Design review: an antibody Fv against the RelE toxin, edit by edit

The target was RelE, the toxin half of an addiction module from Acidobacteriota; RelE toxins are known for cutting messenger RNA on the ribosome. The sequence used may be a single domain of the protein. The binder was an antibody Fv, with a heavy chain (H:) and a light chain (L:), and both were numbered sequentially along the chain shown. Every structure and every outcome described here was computed, and none was measured.

Target sequence: MEIVWSPLARARLREIRAYIALDDPEAAERLATRLVAMVEALRLHPYLGRAGTEPGVRELVIGGTPYIVLYRVRGKRVTILTLQHGAQRKEP

Starting binder sequence: VH: QVQLVQSGAEVKKPGASVKVSCKASGYTLTSLAIHWVRQAPGQGLEWIGEFYRKFDFTNYNEKFKSKATMTVDTSTNTAYMELSSLRSEDTAVYYCASPSLSLNSPAFSYWGQGTLVTVSS VL: DIQMTQSPSSLSASVGDRVTITCSASSSEGIVYWYQQKPGKAPKLLIYDDDTLQSGVPSRFSGSGSGTDYTFTISSLQPEDIATYYCQQLYSDSYTFGQGTKVEIK

Modelled complex:
């Protein structure tokens, strides 16, 4: 499976890392490491995330954090669409 | 070298349960999903489900959701599948299978040798 | 209901013949794998991600297709290719096998 990061998802990850790093640089690194590891697991387990509210969109909850990875599976490609904070998931 | 070794053949009566084991070596069952597949005599392959211990993730084929229960014992690196309320149509060879990290694909690269479960009165 | 319709169910061919097996998927958004199973043995992965040949698999085997129509080809059938072949689709968290194609030598 091929993992493709959208421009929006890349920007959201940078924003989230920078925001956390202001107060706790080690927590920002732990989040980034956990998120990357869970996204990489989609190569072998593309349906690890639950079905989202939009057709064809899935949600990968990053355990121990309020963050959710929104992604799509189409053929051999997994596209990381965006990252959301759990309190904001109601508004795509 | 990854290897999946399954328990021996079982003969059961209708209404009984059976628990098939699948011991992994060469990798840790917590790090990859284990899949179960059945094949009735003279018939094709049928996917039962998958279990991924690391994320406590289960995914059943809806046909088997009330029939099969998948677990992993991390201390022995062994996966189990229990089949309940056995019927004659549950007679089949049952396989465990796993993807490979080296392929970066969900495809089933490794397979157990199969376990024949026979259900007869 | 997710289905893979595989055809033919069986075929008989001579050594050196080109053999073609087809699978039709219920969805165009899945991905397809091909397995070989010899009598009394576990299946063996031949082709993954539609058209990628597994390491150690002879180059006479190939896969192609997109959308809902997938083709598996043996360019020159060999005696050791006697087996049953299965397609499998991964789509919407389901792993669905085709019915299988039994290949025999005339």
């Amino acid at each position: 499976m091929e993992i493709v990061w959208s421009p929006l998802a890349r920007a959201r990850l940078r924003e989230i890392r920078a925001y956390i790093a202001l107060d706790d640089p080690e927590a920002a690194e732990r989040l980034a490491t956990r998120l990357v590891a869970m996204v990489e697991a989609l190569r072998l387990h593309p349906y690890l995330g639950r079905a989202g509210t939009e057709p064809g969109v899935r949600e990968l909850v990053i355990g121990g954090t309020p963050y959710i990875v929104l992604y799509r599976v189409r053929g051999k490609r997994v596209t990381i669409l965006t990252l959301q904070h759990g309190a904001q998931r109601k508004e795509p | 070298q990854v290897q999946l070794v399954q328990s021996g053949a079982e003969v059961k009566k209708p209404g009984a349960s059976v628990k098939v084991s699948c011991k992994a070596s060469g990798y840790t069952l917590t790090s990859l999903a284990i899949h179960w597949v059945r094949q009735a005599p003279g018939q094709g392959l049928e996917w039962i489900g998958e279990f991924y211990r690391k994320f406590d993730f289960t995914n059943y084929n809806e046909k088997f959701k009330s029939k099969a229960t998948m677990t992993v014992d991390t201390s022995t690196n062994t996966a189990y599948m229990e089949l309940s309320s056995l019927r004659s149509e549950d007679t089949a060879v049952y396989y465990c299978a796993s993807p490979s990290l080296s392929l970066n694909s969900p495809a089933f690269s490794y397979w157990g040798q199969g376990t024949l479960v026979t259900v007869s009165s | 209901d997710i289905q893979m319709t595989q055809s033919p169910s069986s075929l008989s061919a001579s050594v050196g013949d080109r053999v073609t097996i087809t699978c039709s998927a219920s969805s165009s958004e899945g991905i397809v794998y091909w397995y070989q199973q010899k009598p009394g043995k576990a299946p063996k992965l031949l082709i993954y991600d539609d058209d990628t040949l597994q390491s150690g698999v002879p180059s006479r085997f190939s896969g192609s297709g997109s959308g809902t129509d997938y083709t598996f080809t043996i360019s020159s059938l060999q005696p050791e290719d006697i087996a049953t072949y299965y397609c499998q689709q991964l789509y919407s968290d389901s792993y669905t096998f085709g019915q299988g194609t039994k290949v025999e030598i005339k």

The site on the target joined the end of a helix (Met38, Arg43, Leu44) to the loop after it (His45, Pro46, Tyr47, Leu48). Beside these lay the N-terminal Met1, Arg58 and Arg74 on strands, and the loop residues Gly75 and Lys76. It was therefore a greasy patch edged with positive charge. In the starting model the heavy chain covered mostly the greasy part, with H:Phe55 and H:Phe57 in CDR-H2 and H:Pro99, H:Leu101 and H:Pro106 in CDR-H3. The light chain reached the charged edge, where L:Glu29 paired with the target's Arg74 and L:Asp93 with its Arg58. This was the first parent sequence.

The first variant combined H:N104G + L:Y91D + L:S92D + L:Y95R, one edit in CDR-H3 and three in CDR-L3. It was predicted to be strongly unfavorable for binding, and the parent sequence stood. In the parent, H:Asn104 shared a backbone-to-backbone hydrogen bond with the target's Met1 and lay against Arg43, while the backbone of L:Ser92 bonded to Tyr47. The variant could not be placed on the target with confidence, so its own contacts were unknown. One inference is that new acids at L:91 and L:92, next to the existing L:Asp93, repelled one another.

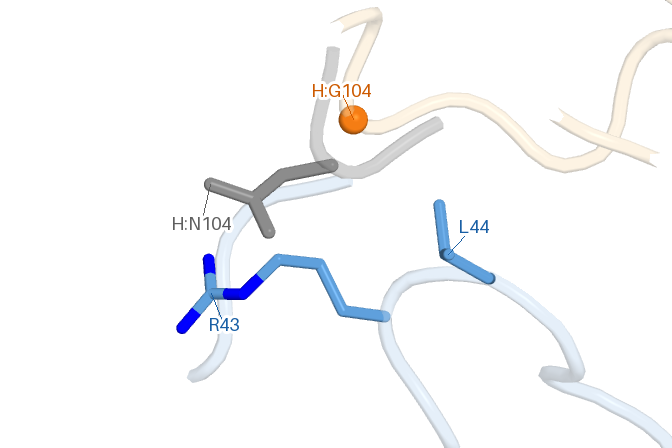
Close-up of H:N104G near the target's Arg43 and Leu44, with the old side chain in gray, the new one in orange and the target's residues in blue. Only one of the repeated predictions is pictured each time, with dashes for its possible hydrogen bonds; the description keeps to bonds found in a majority of the models.

The next variant carried L:I31V in CDR-L1 and L:D93S in CDR-L3. The way I see it, the pair was a predicted gain for binding, and it became the parent sequence. L:Val31 kept its predecessor's packing on the target's Gly75 and Lys76. L:Ser93 still lay against Tyr47 but gave up the salt bridge to Arg58. Elsewhere, L:Asp51 in CDR-L2 formed a new salt bridge with Lys76, which may have offset that loss. The two edits were not separated.

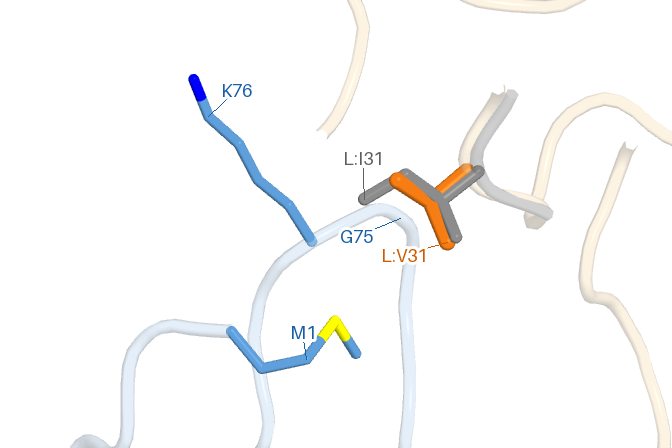
Close-up of L:I31V with the target's Met1, Gly75 and Lys76.

Then came H:F57S + H:L101P + L:V31F + L:D51L. Adding these to the binder was expected to make binding far weaker, so none was kept. The parent's H:Phe57 packed on the target's Leu48, H:Leu101 on Leu44, and L:Val31 on Gly75 and Lys76, while L:Asp51 held its salt bridge to Lys76. With the edits, no reliable placement emerged. Replacing L:Asp51 with an uncharged leucine probably contributed, since it removed an acid facing a lysine, but the other three edits could also have mattered.

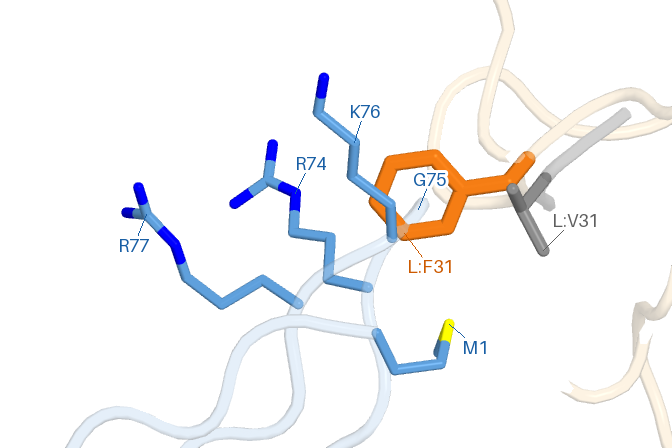
Close-up of L:V31F, laid onto the earlier design's pose, with the target's Met1, Arg74, Gly75, Lys76 and Arg77.

Two neighbors in CDR-H3 changed next: H:N104L + H:S105D. This variant was predicted to be strongly unfavorable for binding, and the parent sequence was retained. H:Asn104 had its backbone bond to the target's Met1 and its packing on Arg43; H:Ser105 made only marginal contact with Met1, Arg43 and Leu44. The model lost its confident placement. The old contacts do not readily explain this, because an acid near Arg43 might have been expected to help.

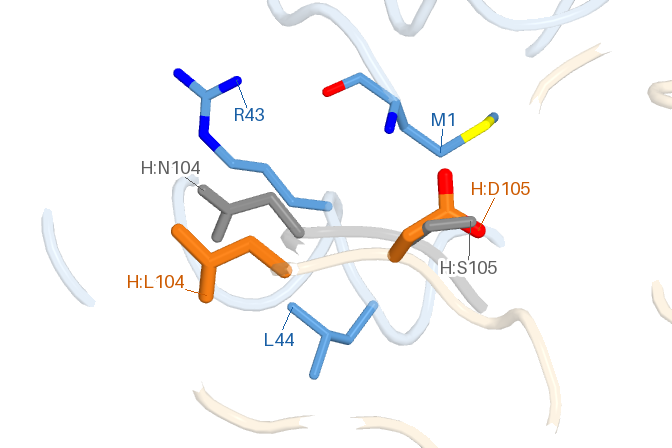
Close-up of H:N104L and H:S105D, laid onto the earlier design's pose, with the target's Met1, Arg43 and Leu44.

The following variant joined H:F55M + H:F57S + H:P106Y + L:S93H. The way I see it, this was a large predicted loss for binding, and the parent sequence did not move. Before the edits, H:Phe55 packed on the target's Met38 and Leu48, H:Phe57 on Leu48, H:Pro106 on Met1, Leu44 and Pro46, and L:Ser93 on Tyr47. Afterward there was no dependable interface to read. Serine at H:57 is small and polar, so it probably could not replace the phenylalanine against Leu48, though its share of the loss is unknown.

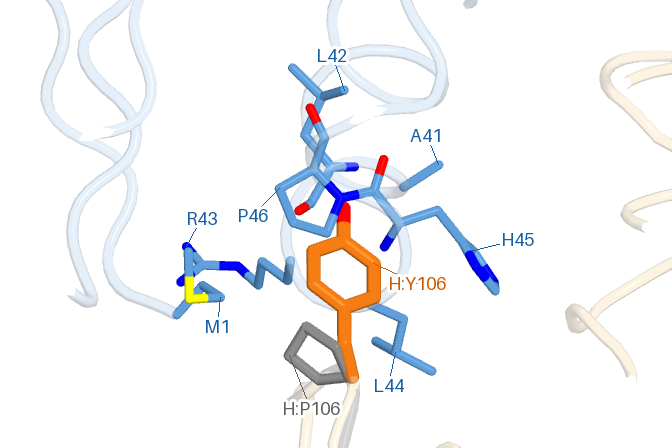
Close-up of H:P106Y, laid onto the earlier design's pose, with the target's Met1, Leu44, Pro46 and neighboring residues.

Both chains were edited again in H:F57I + H:L101K + L:D49L + L:S92G. Adding these to the binder was expected to make binding far weaker, and the parent sequence was kept. In that parent, the side chain of L:Asp49 in CDR-L2 hydrogen-bonded to the backbone of the target's Met1 and also lay against Lys76. H:Phe57 and H:Leu101 covered Leu48 and Leu44, and the L:Ser92 backbone bonded to Tyr47. The edited binder had no trustworthy placement. Leucine at L:49 can neither form that side-chain hydrogen bond nor offer a charge to Lys76, which is a likely part of the cause.

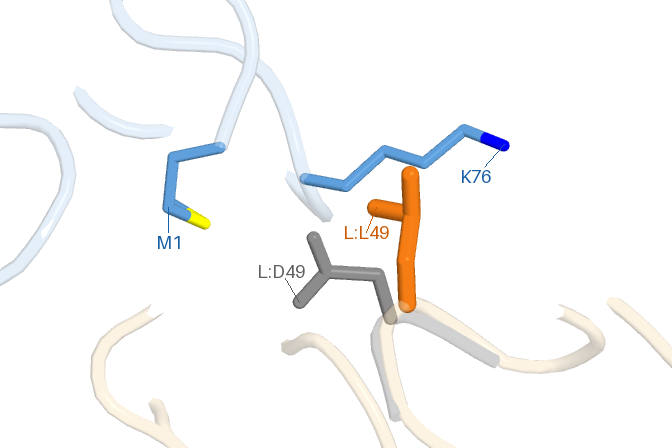
Close-up of L:D49L, laid onto the earlier design's pose, with the target's Met1 and Lys76.

H:L101K returned in different company, as H:L101K + H:S105G + L:D51Y + L:S92Y. The prediction was strongly unfavorable for binding, and nothing was carried forward. The edits touched H:Leu101 on the target's Leu44, the slight contacts of H:Ser105, the salt bridge from L:Asp51 to Lys76, and the residue whose backbone bonded to Tyr47. The predicted complex became too uncertain to interpret. A charged lysine is a poor match for Leu44, which may have hurt, but the loss cannot be divided among the four edits.

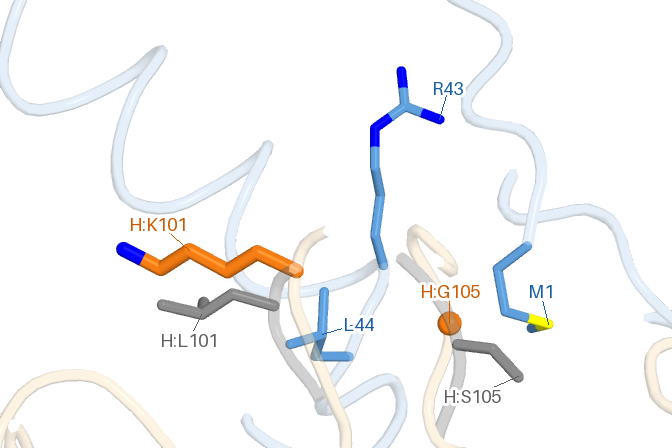
Close-up of H:S105G and H:L101K with the target's Met1, Arg43 and Leu44.

Another variant brought together H:Y52D + H:N104R + H:S105F + L:D51E. The way I see it, it was a large predicted loss for binding, and the parent sequence held. H:Tyr52 in CDR-H2 had packed on the target's His45, and H:Asn104 had lain against Arg43. No confident arrangement survived the edits. Arginine at H:104 put a positive charge where the target already had one, so repulsion is a reasonable suspicion. L:D51E kept its negative charge, so loss of charge at that position cannot be the explanation.

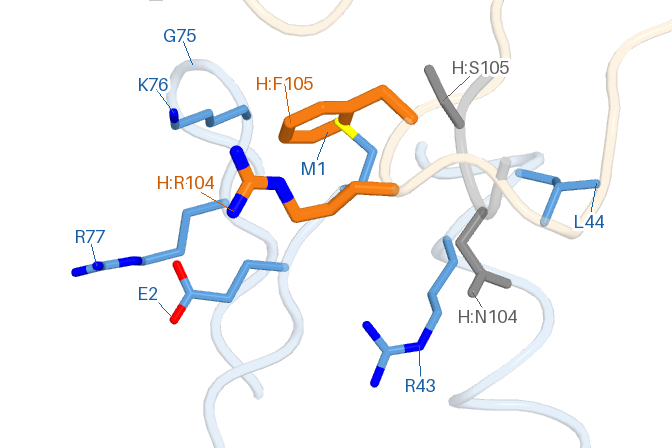
Close-up of H:N104R and H:S105F, laid onto the earlier design's pose, with the target's Met1, Arg43, Leu44, Lys76 and neighboring residues.

Next were H:F57S + H:L101I + L:V31P + L:S93D, the last restoring the starting residue. Adding them to the binder was expected to make binding far weaker, so the parent sequence remained. The residues replaced had packed on the target's Leu48, Leu44, Gly75 with Lys76, and Tyr47, in that order. Once more the model gave no firm pose. Losing the aromatic bulk of H:Phe57 is again a plausible contributor. L:Asp93 had been tolerated in the starting binder, so it is harder to blame by itself.

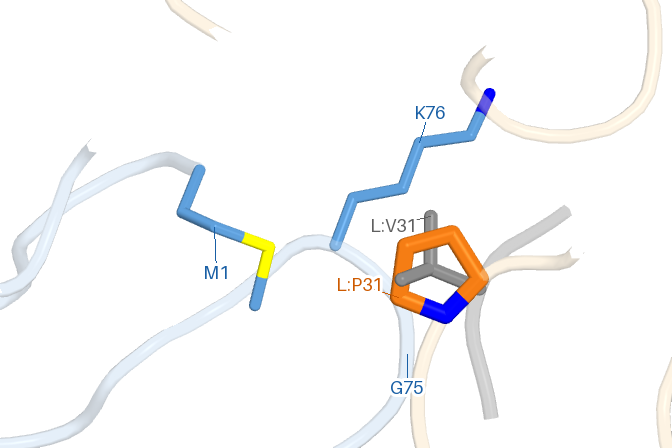
Close-up of L:V31P with the target's Met1, Gly75 and Lys76.

A further variant held H:L32V + H:N104G + L:S92D + L:Y95R. It was predicted to be favorable for binding, and all four edits entered the parent sequence. H:Val32 in CDR-H1 now packed on the target's Leu44 and His45, which its predecessor had only grazed, and the backbone of neighboring H:Ala33 gained a hydrogen bond to His45. H:Gly104 lost its packing on Arg43 but kept the backbone bond to Met1. L:Asp92 kept its backbone bond to Tyr47 and added a salt bridge to Arg58, probably a useful pairing of opposite charges. L:Arg95 had no steady contact. Three of these edits had also been in the first variant, so they were not harmful in every setting; here L:Tyr91 was intact and L:93 was serine.

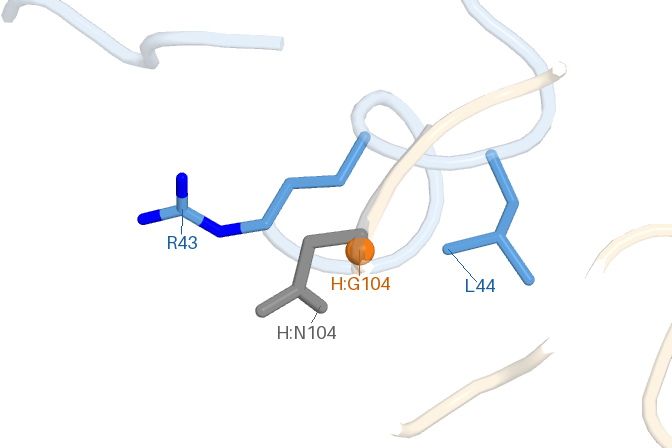
Close-up of H:N104G with the target's Arg43 and Leu44.

On that parent came H:Y52L + H:L101H + H:S109A + L:Q54A. The way I see it, this was a predicted gain for binding, and all four edits were carried forward. H:Leu52 still packed on the target's His45, and H:His101 still packed on Leu44. H:Ala109 and L:Ala54 had no steady contact, like the residues they replaced. The listed contacts were unchanged, so they do not explain the improvement, and no one edit can be credited.

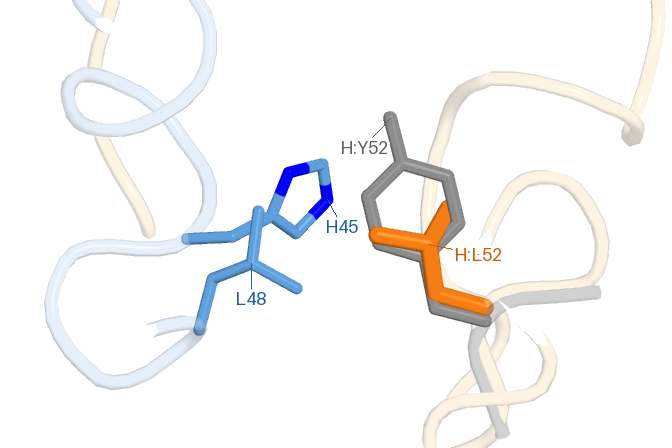
Close-up of H:Y52L with the target's His45 and Leu48.

H:A33S + H:S105P + H:P106T + L:E29Y followed. Adding these to the binder was expected to make binding far weaker, and the parent sequence was unchanged. L:Glu29 in CDR-L1 had a salt bridge to the target's Arg74 and a backbone-to-backbone bond with Gly75. H:Ala33 bonded through its backbone to His45, and H:Pro106 packed on Met1, Leu44 and Pro46. None of this could be confirmed in the variant. Tyrosine at L:29 carries no negative charge for Arg74, which probably cost something, alongside three untested partners.

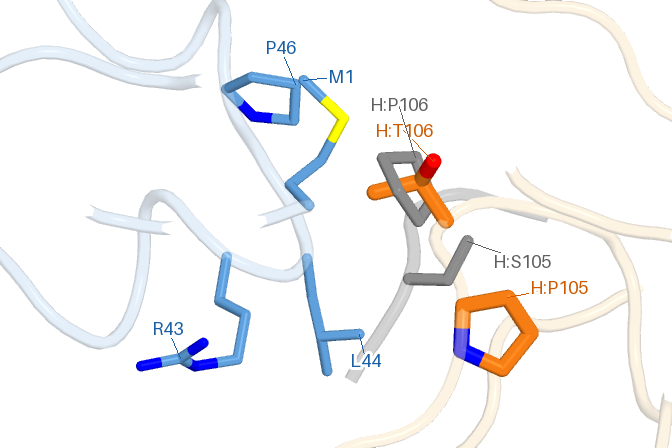
Close-up of H:P106T and H:S105P with the target's Met1, Arg43, Leu44 and Pro46.

The next set was H:V32L + H:H101P + L:V31A + L:A54Q, in which H:Leu32 and L:Gln54 were restored starting residues. It was predicted to be strongly unfavorable for binding and was dropped. This time the contacts could be read. H:Leu32 and H:Pro101 only skimmed the target's Leu44, where the parent's residues had packed. L:Ala31 still packed on Lys76 and shared a backbone bond with Gly75, but no longer packed on it. L:Glu29 lost its salt bridge to Arg74, L:Leu90 its packing on Tyr47, and L:Asp92 its backbone bond to Tyr47. New contacts, including H:Phe55 on Ala41, did not make up for this. The looser hold on Leu44 was probably part of the problem.

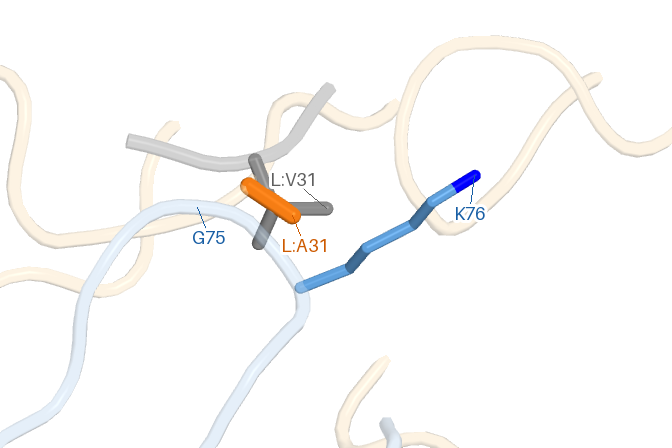
Close-up of L:V31A with the target's Gly75 and Lys76.

A smaller set paired H:P106G with L:D92Y. The way I see it, it was a large predicted loss for binding, and the parent sequence stayed in place. H:Pro106 had packed on the target's Met1, Leu44 and Pro46; H:Gly106 made only faint contact with Arg43 and Leu44. L:Tyr92 kept the backbone bond to Tyr47 but lost the salt bridge to Arg58, and L:Glu29 lost its own to Arg74. The likely reason is that both edits removed side chains that had been doing work, though their shares were not separated.

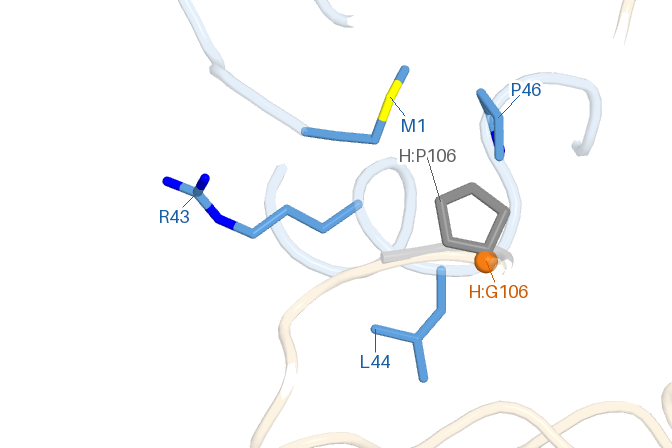
Close-up of H:P106G with the target's Met1, Arg43, Leu44 and Pro46.

H:S105Q + L:D92I was tried next. Adding the two to the binder was expected to make binding far weaker, and neither was kept. H:Ser105 had only light contact with the target's Met1, Arg43 and Leu44, whereas L:Asp92 held both its backbone bond to Tyr47 and its salt bridge to Arg58. The variant's placement was not reliable. Isoleucine cannot pair with Arg58, so the edit at L:92 is a reasonable suspect, but H:S105Q was not ruled out.

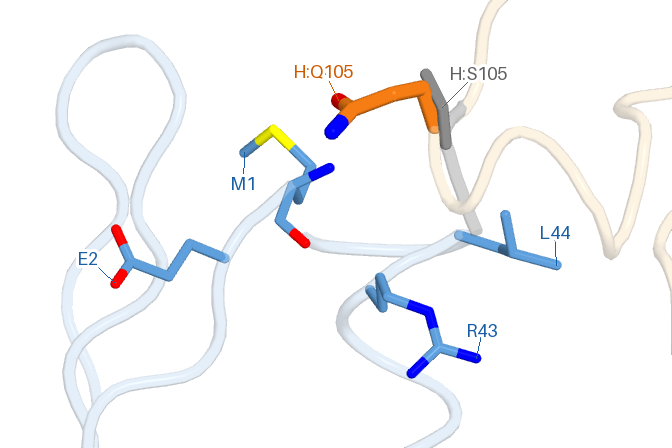
Close-up of H:S105Q with the target's Met1, Glu2, Arg43 and Leu44.

The following variant contained H:V32E + H:F55K + L:D49E + L:S93I. It was predicted to be strongly unfavorable for binding, leaving the parent sequence as it was. H:Val32 had packed on the target's Leu44, H:Phe55 on Met38 and Leu48, and L:Ser93 on Tyr47. No pose could be trusted afterward. The two heavy-chain edits placed charges against greasy residues, a probable source of trouble. L:D49E kept its negative charge, so charge alone does not account for any effect there.

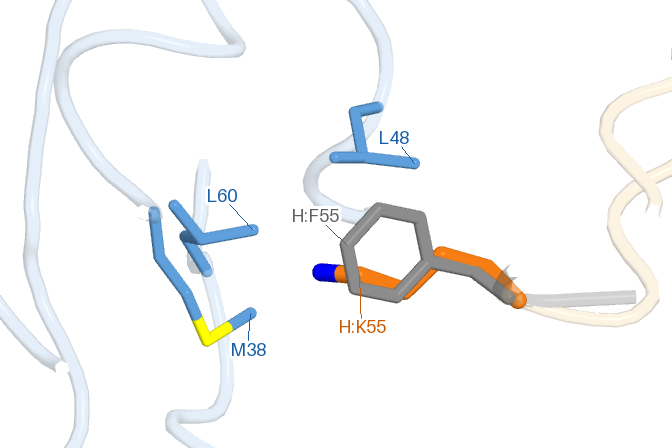
Close-up of H:F55K, laid onto the earlier design's pose, with the target's Met38, Leu48 and Leu60.

H:F55R + H:P99I + L:D49P + L:D92L came after that. The way I see it, the combination was a large predicted loss for binding, and the parent sequence persisted. H:Pro99 had packed on the target's Leu44 and H:Phe55 on Met38 and Leu48. L:Asp49 had served Met1 and Lys76, and L:Asp92 had served Tyr47 and Arg58. The model offered no settled replacement for these contacts. Removing two acids from a positively charged edge probably weakened the match, with the heavy-chain edits as possible contributors.

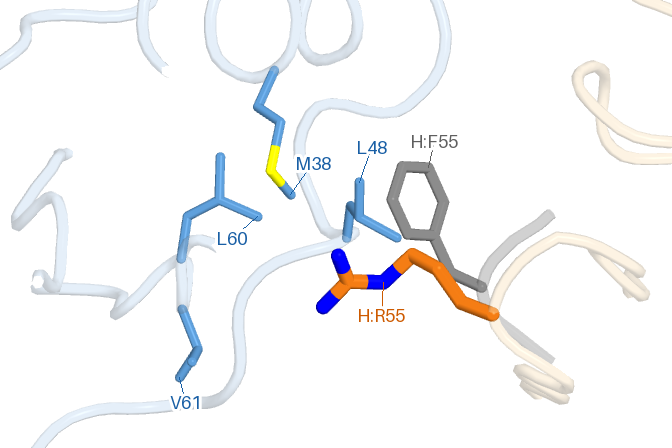
Close-up of H:F55R, laid onto the earlier design's pose, with the target's Met38, Leu48, Leu60 and Val61.

Another variant combined H:S105D + L:E29I + L:L90Y + L:Y91H. Adding these edits to the binder was expected to make binding far weaker, and the parent sequence was not replaced. L:Leu90 had packed on the target's Tyr47, L:Tyr91 had just reached the same residue, and L:Glu29 had paired with Arg74. The complex was no longer predicted with confidence. Isoleucine at L:29 gave up the charge that matched Arg74, a likely but unisolated cause.

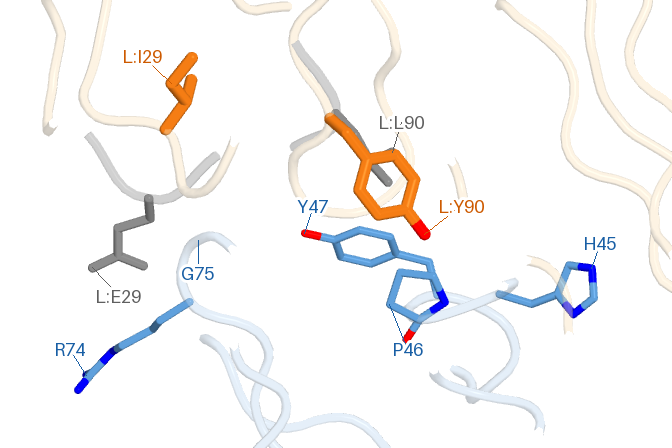
Close-up of L:L90Y and L:E29I, laid onto the earlier design's pose, with the target's His45, Pro46, Tyr47, Arg74 and Gly75.

The overall best was the parent sequence set by H:Y52L + H:L101H + H:S109A + L:Q54A, on top of the two earlier gains. It was predicted to bind far better than the starting binder, with a confidently modelled interface. Whether it binds in reality is unknown.

Best binder sequence: VH: QVQLVQSGAEVKKPGASVKVSCKASGYTLTSVAIHWVRQAPGQGLEWIGEFLRKFDFTNYNEKFKSKATMTVDTSTNTAYMELSSLRSEDTAVYYCASPSHSLGSPAFAYWGQGTLVTVSS VL: DIQMTQSPSSLSASVGDRVTITCSASSSEGVVYWYQQKPGKAPKLLIYDDDTLASGVPSRFSGSGSGTDYTFTISSLQPEDIATYYCQQLYDSSRTFGQGTKVEIK

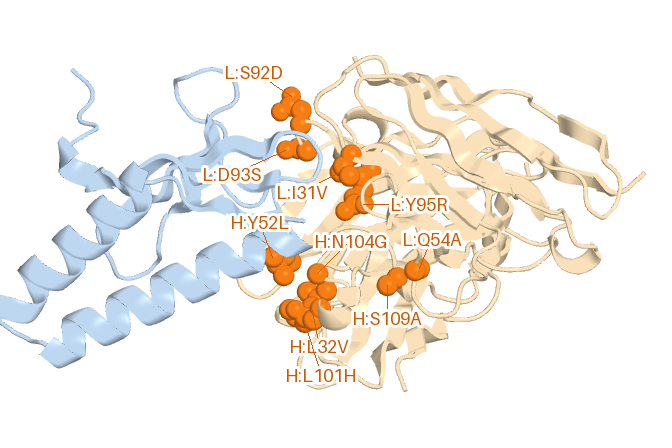
The whole final complex, with the target in pale blue, the binder in pale orange and the side chains that differ from the start as orange spheres.

What the predictions favor at this site is a greasy heavy-chain center with an acidic light-chain rim. H:Phe55 and H:Phe57 cover the target's Met38 and Leu48, and no replacement tried at either position was kept. H:Pro99 and H:Pro106 pack around Leu44 and are best left alone. H:32 favors a compact greasy residue, with valine in the best design, and H:52 accepted leucine in place of tyrosine against His45. H:101 accepted leucine or histidine. At H:104, asparagine and glycine both kept the backbone bond to Met1, while leucine and arginine appeared only in losing sets. H:Ser105 touches little, yet every set that changed it lost, for reasons the contacts leave open.

On the light chain, the predictions favor acids at L:29, L:49, L:51 and L:92, facing Arg74, Lys76 and Arg58. Glutamate for aspartate at L:49 or L:51 occurred only in losing sets, so length may matter as well as charge. L:31 favors valine, L:90 leucine, and L:93 a small serine beside L:Asp92. The things to avoid are charges against Leu44 or Leu48, the loss of the rim acids, and additional positive charge near Arg43. Most edits were tested in groups, so these are leanings, and single edits would be the clearest way to check them.